The binder covered an arginine-rich helical patch and a neighbouring stretch of strands and loops, lined with aromatic side chains, on a bacterial BioF2-like acetyltransferase domain-containing protein. It was an 87-residue minibinder with a helical body and a long acidic, aromatic tail. Every structure and effect described here was computed, and no binding was measured.

Target sequence: MITVCPASEKDLREWNNFVHNNYPPIGAFMQTREWGEFQAGLGRPVRQYLVKQSKQTLAVFNLVEHHLPLGFSYGYLPRGPVLKAGLSHQQILEIFIAIKKWAKKELSHLVFLRLEPPRSELPIDYARYDFYRPLYYVQPRFNLAIQLEAEPEAIAATFHPSTRSNLRRATRRGVSVQVVTDLGVELLDQFLAMSADTAARNGGQNIYPPRQYFTSFLQSIPAEPLSNLDPTKLSVVAFCGYEHNQLAAIHFVLFFGSTATYIYGACFRAHLPSKVTTTLHWEALSAARAAGFRYYDLGGIDFYKWPSLTEFKRQFRGEEFEYVGNIDLPLRPTIYHAYNLLRRLRHRT

Starting binder: MKAEVKSLIRSKLRKVERKAKRKGLEEVLEKVERYRERFRRMVRNDGSEDDLEELYDAVDDLDWDYFGDDYYYFHFYGNYEDGYFYF

A model of the two together, with the target as the first chain:
């Protein structure tokens, strides 16, 4: 019998090991303990659950509660549940059925659960079991990652020729990089100034969260020097790019499991021609490789939403990883469907 | 290495020309033609790799000066979906 149960203290101590050992090549850092603590720091209730059969753990997930209008809430599993490697299609279906049964019994205060399995395929027709696709994806359907096994010269040889030319130009323009782990207010001030500079040029739309989000991020995710990275823990490192003596760009990179992830980045417009951003990616992937990581994840791509950013990322070549996206489990179906109708109408206007 | 940079120059000039035609930017089209003539001279005179790189930088700057806002936005997946960030 497959059951869903709260994580014990022992489960929590081994939590990141399960995620790490069953982690898809990229994308599941959001199911780490540290990411859950970050979400709790934002004021979102967070709980950890295991899916078990007998004494075997088949899946784990953070459940993050998000507010909706009129006092309603829903549950979100960011890049979750994390499924044990090697499960059959039938076992995966039984896990989702068990989550459905459990959620309807134990989470009746929520309007729906939004799952986001870190997989390229769900080979079972989940529509038969009352799972729905939401109108819009939460996390990107595609990420682009660079494999780090080859020697650095061989990795660079795979890049688009313009990327290699940009690295040479950065050298000529006096670009240098500083790796930073003392992530204080002054660094955050500069990062937010860069994001505001970008937003002003993009018609005033700033896609970055407010300061408090980043404050919670930096307080919750441990900053570690590159020499002290532990693949069983989520860590953050900042890569700061300078054009001569002027701070030009900041990239935050997460390290967990076998993957380093470009999570947040900004650059002042005046410094973009120096190609500092290309150099920051090169320095980060080189550092990740030297530390034994297998992938440098450039993050999400979406040619419709972010055509310039997507094109820039694709010039590193790399491998595109597709995710199935979100599936929703209504727990209060009338409210769920009414909410989706209102979203559809608001989005069209 | 020279062949690679030459290919970059050709490709960038074509892309900038296409964008300039769509927007009717005659000044940019004139600059593209001047850079094409400079490129043809460098090819005829077996110009150095450094000279070719300098030309590519200039053409890339032209692209940036007129179309740069389209290329360099950073992506962040903390969406404002119903007033919440999911990331």
């Amino acid at each position: 019998m497959i059951t869903v149960c709260p994580a014990s203290e022992k489960d929590l101590r081994e939590w990141n090991n399960f995620v790490h050992n069953n982690y898809p090549p990229i994308g599941a850092f959001m199911q780490t303990r540290e990411w859950g603590e970050f979400q709790a720091g934002l004021g979102r209730p967070v709980r950890q659950y295991l899916v078990k059969q007998s004494k075997q753990t088949l899946a784990v997930f953070n459940l993050v509660e998000h507010h909706l209008p009129l006092g309603f809430s829903y549950g979100y599993l960011p890049r979750g549940p994390v499924l044990k490697a090697g499960l059959s299609h039938q076992q995966i279906l039984e896990i989702f059925i068990a989550i459905k049964k459990w959620a309807k019994k134990e989470l009746s205060h929520l309007v729906f659960l939004r799952l986001e399995p870190p997989r390229s395929e769900l080979p079972i027709d989940y529509a038969r079991y009352d799972f729905y696709r939401p109108l819009y994806y939460v996390q990107p359907r595609f990420n682009l990652a660079i494999q780090l096994e080859a020697e650095p010269e061989a990795i660079a040889a795979t890049f688009h020729p313009s990327t290699r030319s940009n690295l040479r130009r950065a050298t000529r323009r006096g670009v240098s990089v500083q790796v930073v782990t003392d992530l204080g207010v002054e660094l955050l001030d500069q990062f937010l100034a860069m994001s505001a500079d970008t937003a002003a040029r993009n018609g005033g739309q700033n896609i970055y969260p407010p300061r408090q989000y980043f404050t919670s991020f930096l307080q919750s995710i441990p900053a570690e020097p590159l020499s002290n990275l532990d693949p069983t823990k989520l860590s953050v490192v900042a890569f700061c790019g300078y054009e001569h003596n002027q701070l030009a760009a900041i990239h935050f990179v997460l390290f967990f499991g076998s993957t380093a992830t470009y999570i947040y980045g900004a650059c002042f417009r005046a410094h973009l021609p120096s190609k500092v951003t290309t150099t920051l990616h090169w320095e980060a992937l080189s550092a990740a490789r030297a530390a034994g990581f297998r992938y440098y994840d450039l993050g999400g791509i979406d040619f419709y939403k972010w055509p310039s950013l997507t094109e820039f990322k694709r010039q590193f070549r790399g491998e595109e990883f597709e995710y199935v996206g979100n599936i929703d489990l209504p727990l209060r179906p009338t409210i769920y469907h009414a909410y989706n109708l209102l979203r559809r109408l608001r989005h069209r206007t | 290495m020279k062949a690679e940079v030459k290919s970059l120059i050709r490709s960038k000039l074509r892309k900038v020309e296409r964008k300039a035609k769509r927007k009717g930017l005659e000044e940019v089209l004139e600059k593209v033609e001047r850079y094409r003539e400079r490129f043809r001279r460098m090819v005829r005179n077996d110009g150095s790799e450094d000279d070719l790189e300098e030309l590519y930088d200039a053409v890339d700057d032209l692209d940036w000066d007129y179309f740069g806002d389209d290329y360099y936005y950073f992506h962040f997946y903390g969406n404002y979906e119903d007033g919440y960030f999911y990331f």

Round 1 tried p.Phe76Thr in the tail, and predicted affinity was about the same. The phenylalanine had rested against target Tyr208, Pro209, Tyr213 and Tyr264. Threonine instead met target Tyr262 and Ile263 and made a main-chain hydrogen bond with Gly300, perhaps offsetting the lost ring. The starting design remained the running best.

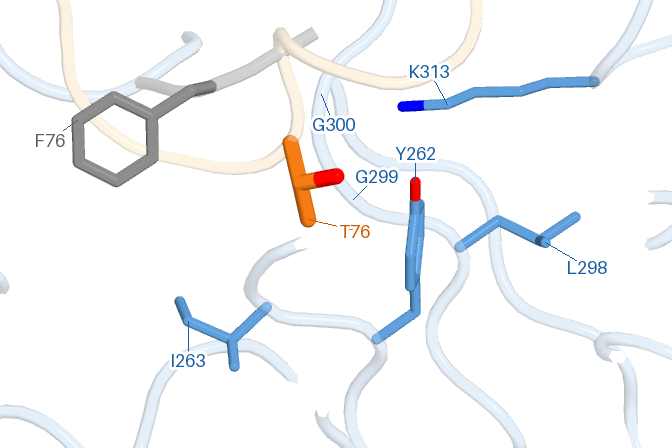
The p.Phe76Thr edit, with the old side chain gray, the new one orange, and target residues including Tyr262, Ile263 and Gly300 blue. Throughout, dashed lines are the polar contacts of just the one model drawn; some don't hold up in repeat predictions, and the text doesn't count them.

In round 2, p.Phe74Lys left predicted binding essentially unchanged. The ring had lain against target Tyr208 and Ala266, whereas lysine only grazed Trp306 in a shifted pose. Binder His75 gained contact with target Ser308, suggesting that the tail could compensate by rearranging.

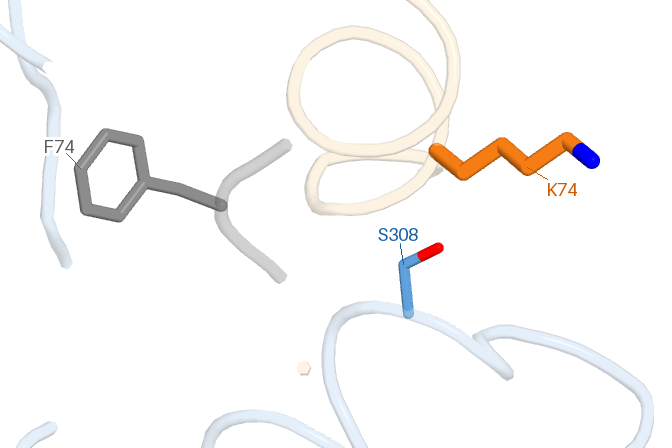
The p.Phe74Lys edit beside target Ser308.

Round 3's p.Val5Trp, in the first helix, was predicted to impair binding severely. Valine had barely reached target Arg168; tryptophan pressed on Pro161 and Ser165. Although binder Asp57 gained hydrogen bonds, the salt bridge from binder Glu4 to target Arg164 disappeared. The bulky indole may have disturbed how the helices sat.

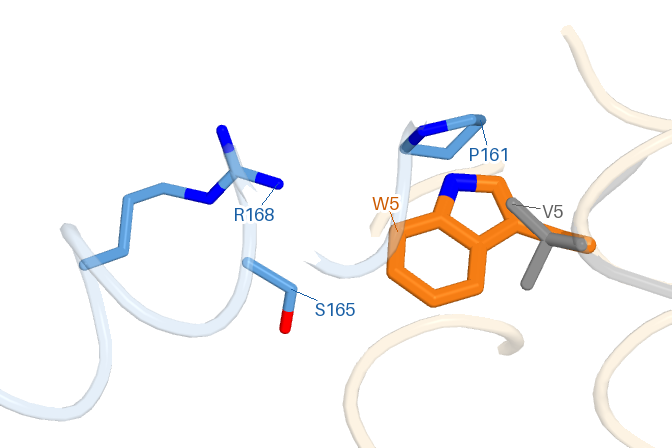
The p.Val5Trp edit with target Pro161, Ser165 and Arg168.

With p.Leu8Tyr in round 4, predicted affinity was much lower. On the same helix, tyrosine kept leucine's contacts with target Pro161 and Ser162 and added His160, but binder Glu53 lost its hydrogen bond to target Ser165. Here too, extra bulk seemed to fit poorly.

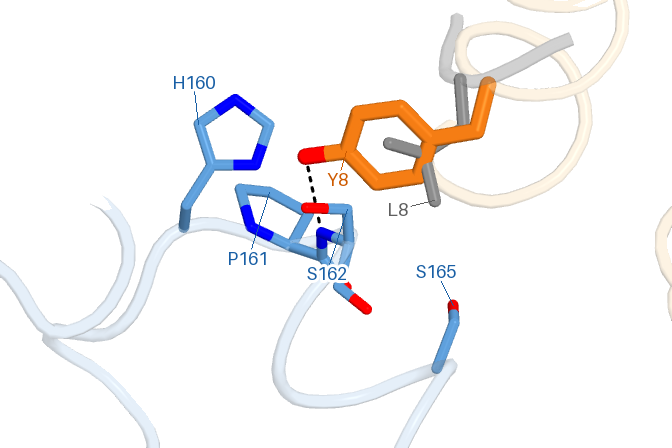
The p.Leu8Tyr edit with target His160, Pro161 and Ser162.

Round 5 made p.Tyr72Trp in the tail, with little effect on predicted binding. Tyrosine had only brushed target Ser308, while tryptophan settled against Tyr208. As the pose moved, binder Phe85 left target Tyr208 and Pro209, so the gain and loss may have cancelled.

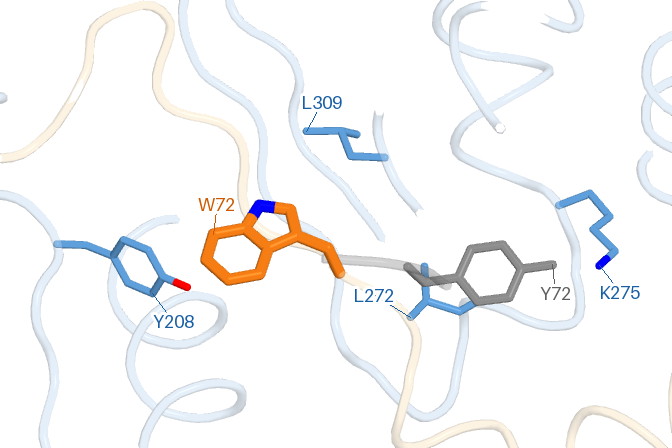
The p.Tyr72Trp edit with target Tyr208, Leu272 and Leu309.

Round 6's p.Phe74Leu gave a comparable predicted binder. Leucine kept the contact with target Tyr208 and exchanged Ala266 for Ser195 and Ile207. An aliphatic side chain apparently served as well as the ring.

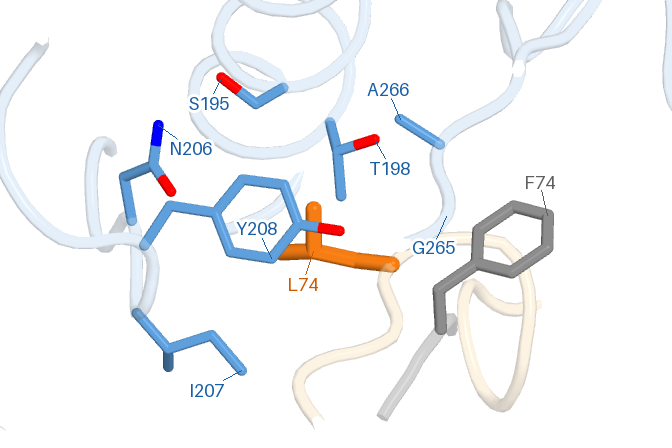
The p.Phe74Leu edit with target Ser195, Ile207 and Tyr208.

In round 7, p.Tyr73Lys was predicted to diminish binding. Tyrosine had lightly touched target Thr198 and Arg201; lysine lay against Asn202. The binder shifted, losing backbone hydrogen bonds to target Ser308 and Gln39. A positive charge may have been unwelcome near target Arg201.

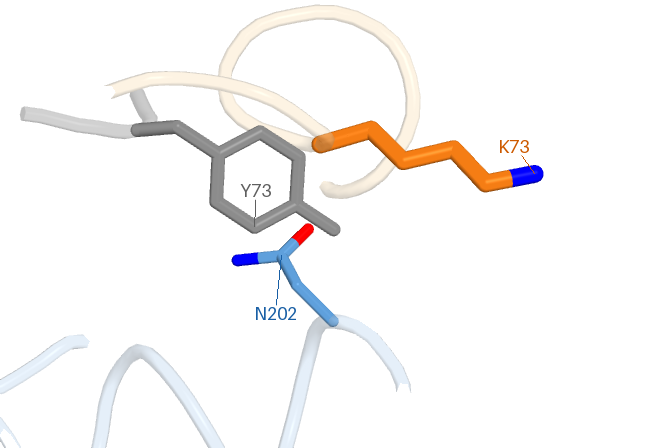
The p.Tyr73Lys edit beside target Asn202.

Round 8 put p.Phe87Pro at the binder's C-terminus, and predicted affinity was higher. Phenylalanine had contacted target Met30, Gln139, Ile263 and Tyr264. Proline sat against target Val138, keeping the backbone hydrogen bond to Tyr213 but not that to Gln39. Elsewhere, binder Tyr73 gained a hydrogen bond to target His251, and the backbone of binder Gly68 bonded to target Arg269. Binder Tyr77 now lay against target Met30 and Ile263, so the smaller, stiffer terminus may have made room for the tail to resettle. The edit was carried forward in the running best.

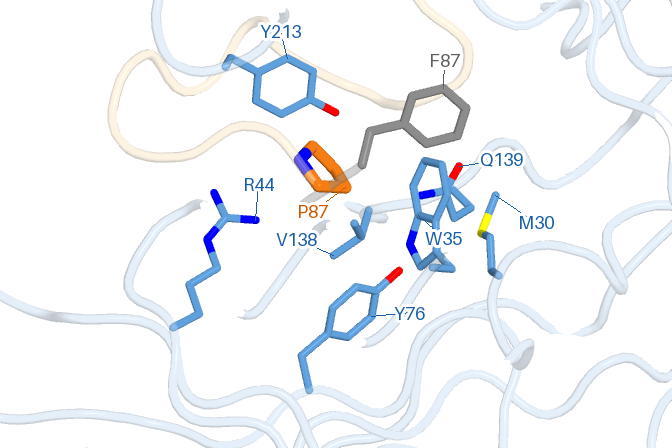
The p.Phe87Pro edit with target Met30, Val138, Gln139 and Tyr213.

Round 9 added p.Glu81Phe and produced a poorer predicted binder. The glutamate had only skimmed target His347, and phenylalanine scarcely reached Val138. The pose changed, and binder Gly68 and Tyr71 lost their backbone bonds to target Arg269. The edited residue's own contacts did not explain the result.

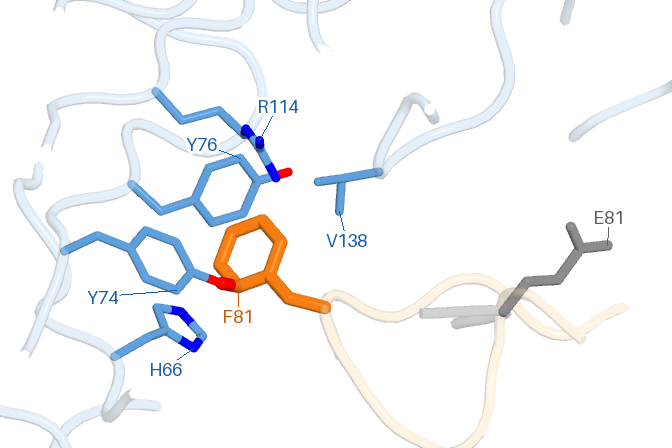
The p.Glu81Phe edit with target His66, Tyr74, Tyr76 and Val138.

In round 10, p.Tyr77Phe was predicted to impair binding. Tyrosine had nestled among target Phe29, Met30, Thr261 and Ile263, hydrogen-bonding to Asn143 and Asp297. Without its hydroxyl, the ring moved to target Ile207 and Tyr208, and binder Tyr73 lost target His251. The hydroxyl probably anchored the ring in a pocket both greasy and polar.

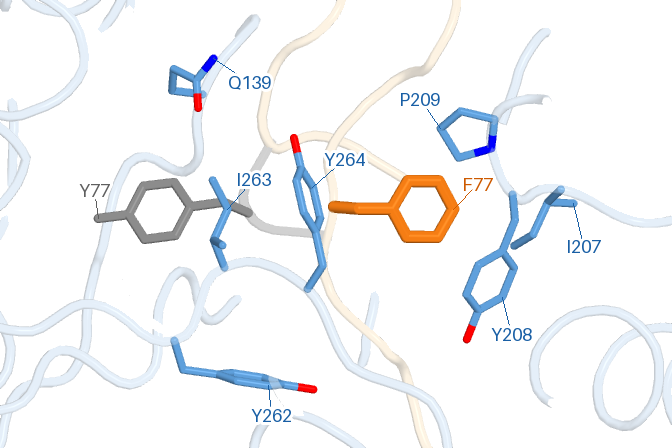
The p.Tyr77Phe edit with target Ile207, Tyr208 and Ile263.

After p.Phe85Tyr in round 11, predicted affinity was lower. Phenylalanine had glanced off target His66, Tyr74 and Val138, and tyrosine grazed only Val138. In the altered pose, binder Tyr80 reached target Pro209 and Tyr213, while binder Phe74 lost target Phe191, Ser195 and Pro209. Why a hydroxyl should cause this was unclear.

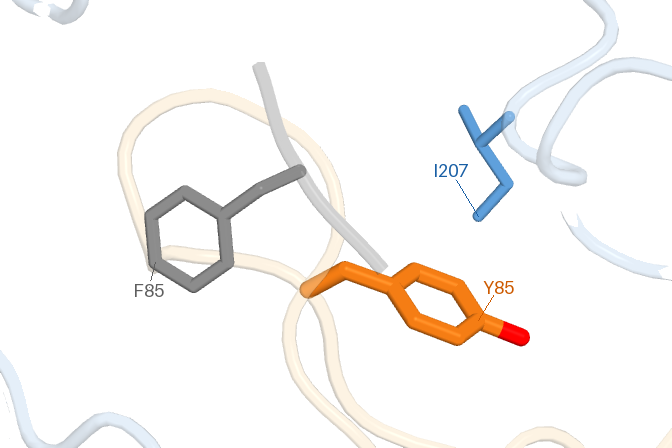
The p.Phe85Tyr edit with target Ile207.

Round 12's p.Tyr73Phe made a poorer predicted binder. In the running best, this tyrosine hydrogen-bonded to target His251 and Tyr262 within a pocket that included Ala266, Cys267, Leu309 and Phe312. Phenylalanine retained only target Leu272 and Thr277 as the pose shifted. Again, a hydroxyl seemed to hold a ring in place.

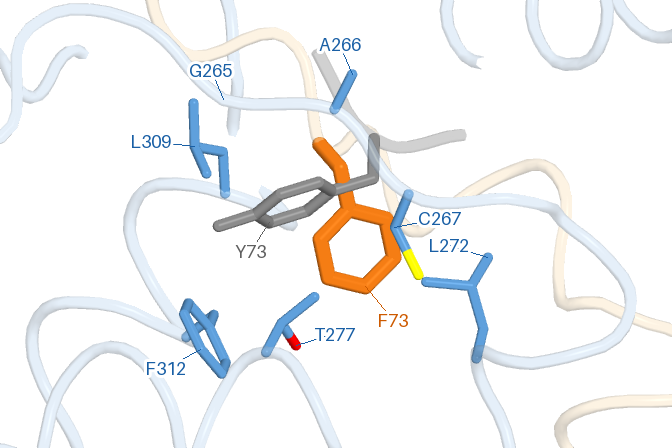
The p.Tyr73Phe edit with target Ala266, Leu272, Thr277 and Phe312.

Round 13 brought p.Phe74Asp, and predicted affinity held roughly steady. The ring's packing against target Phe191, Ser195, Tyr208, Pro209 and Ala266 gave way to faint contacts around Leu309 and Phe312. The repositioned binder gained contact through Met1 and Phe85 but lost hydrogen bonds to target Arg269 and His251. The contacts did not account for such tolerance.

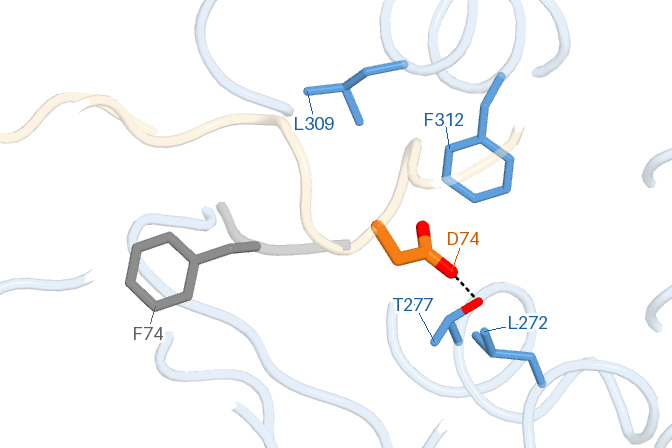
The p.Phe74Asp edit with target Thr277, Leu309 and Phe312.

In round 14, p.Tyr71Trp made no appreciable difference to predicted binding. Tyrosine had touched target Leu272 and Ser308 and bonded through its backbone to Arg269; tryptophan found no lasting partner. New contacts, including a hydrogen bond from binder His75 to the backbone of target Ile263, may have compensated.

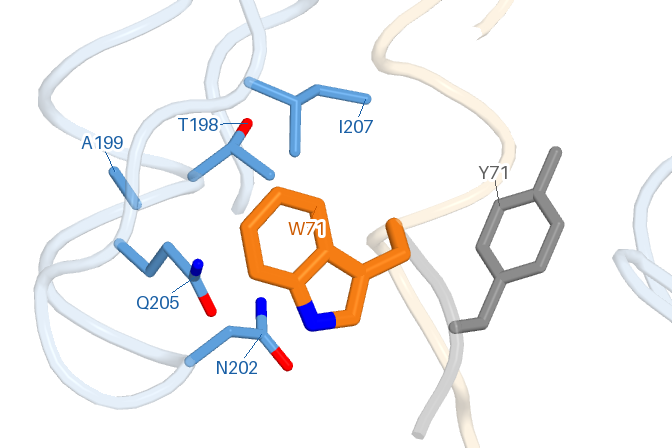
The p.Tyr71Trp edit with target Thr198, Asn202 and Ile207.

Round 15's p.His75Asn was predicted to boost binding. Histidine had lain along the target strand from Tyr262 to Gly265, hydrogen-bonding to the Tyr262 backbone and to Lys313. Asparagine kept those bonds and gave up target Tyr264 and Gly265, but bonded to the Ile263 backbone and, through its own main chain, to Tyr208. A compact amide, both donor and acceptor, plausibly suited the strand's edge. Nearby, binder Tyr72 gained target Asn202 and Trp306. This edit joined p.Phe87Pro in the running best.

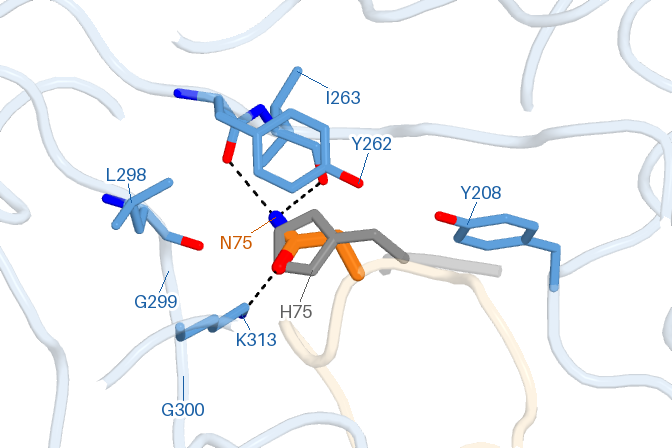
The p.His75Asn edit with target Tyr208, Tyr262, Ile263 and Lys313.

With p.Phe74Met in round 16, predicted affinity was lower. Methionine kept target Ile207 and Tyr208 and added Thr198, but lost the ring's contacts with Trp306 and Leu309. The pose shifted, breaking the salt bridge from binder Asp69 to target Arg201. Since lysine, leucine and aspartate had been tolerated earlier, the cost may have depended on the tail's new arrangement.

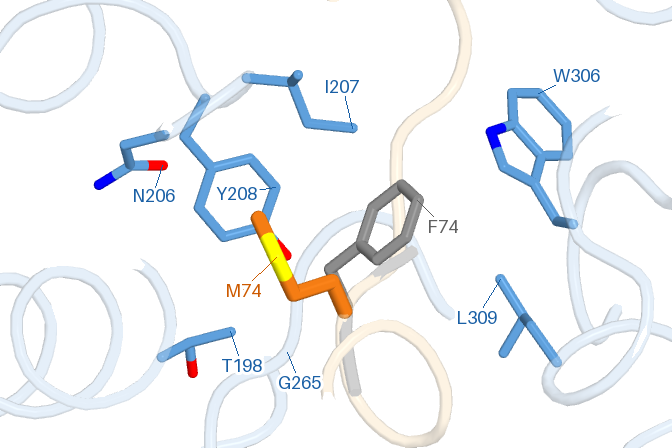
The p.Phe74Met edit with target Thr198, Ile207, Tyr208 and Trp306.

In round 17, p.Tyr72Ala left predicted affinity about level, and it was not kept. Tyrosine had contacted target Thr198, Asn202 and Trp306, whereas alanine met Ser308 in a shifted pose. Binder Asp70 took over from Asp69 in pairing with target Arg201, which may have cushioned the change.

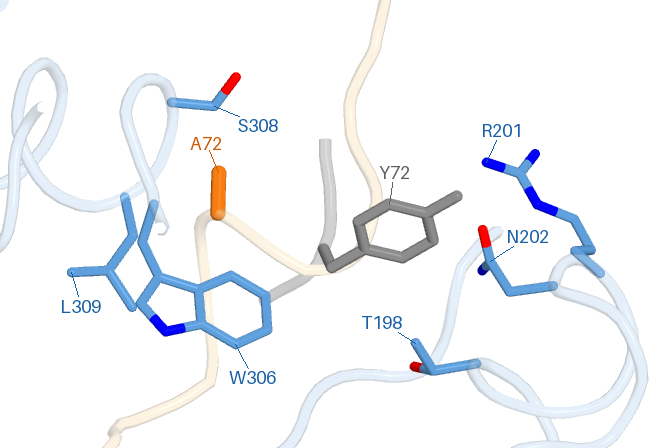
The p.Tyr72Ala edit with target Thr198, Asn202, Trp306 and Ser308.

The best design overall carried p.His75Asn and p.Phe87Pro. It was a far better predicted binder than the start, and its interface was modelled with confidence.

Final binder: MKAEVKSLIRSKLRKVERKAKRKGLEEVLEKVERYRERFRRMVRNDGSEDDLEELYDAVDDLDWDYFGDDYYYFNFYGNYEDGYFYP

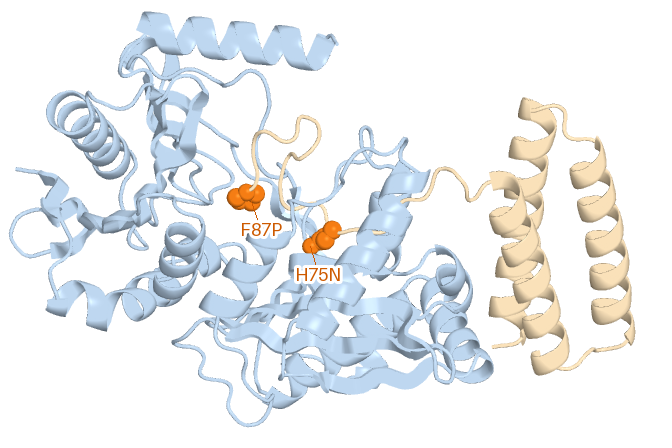
The whole final complex, with the target pale blue, the binder pale orange, and the side chains from p.His75Asn and p.Phe87Pro as orange spheres.

Against this target, the predictions favored a tail anchored by tyrosines at binder positions 73 and 77, the former hydrogen-bonding to target His251, Tyr262 and His281, the latter to Asn143 and Asp297. Phenylalanine was a poorer substitute at either. They preferred a compact amide at binder position 75 and proline over a large ring at 87. Binder positions 71, 72 and 76 tolerated the replacements tried, as did 74 until methionine was tested alongside Asn75.

On the helices, the favored model paired binder Glu4, Glu53, Asp57, Asp60 and Asp61 with the target's basic patch, though no edit tested those acids. The predictions argued most strongly against large aromatics at binder positions 5 and 8. They also disfavored lysine at 73, phenylalanine at 81 and tyrosine at 85, where editing even a lightly engaged residue moved the binder's pose.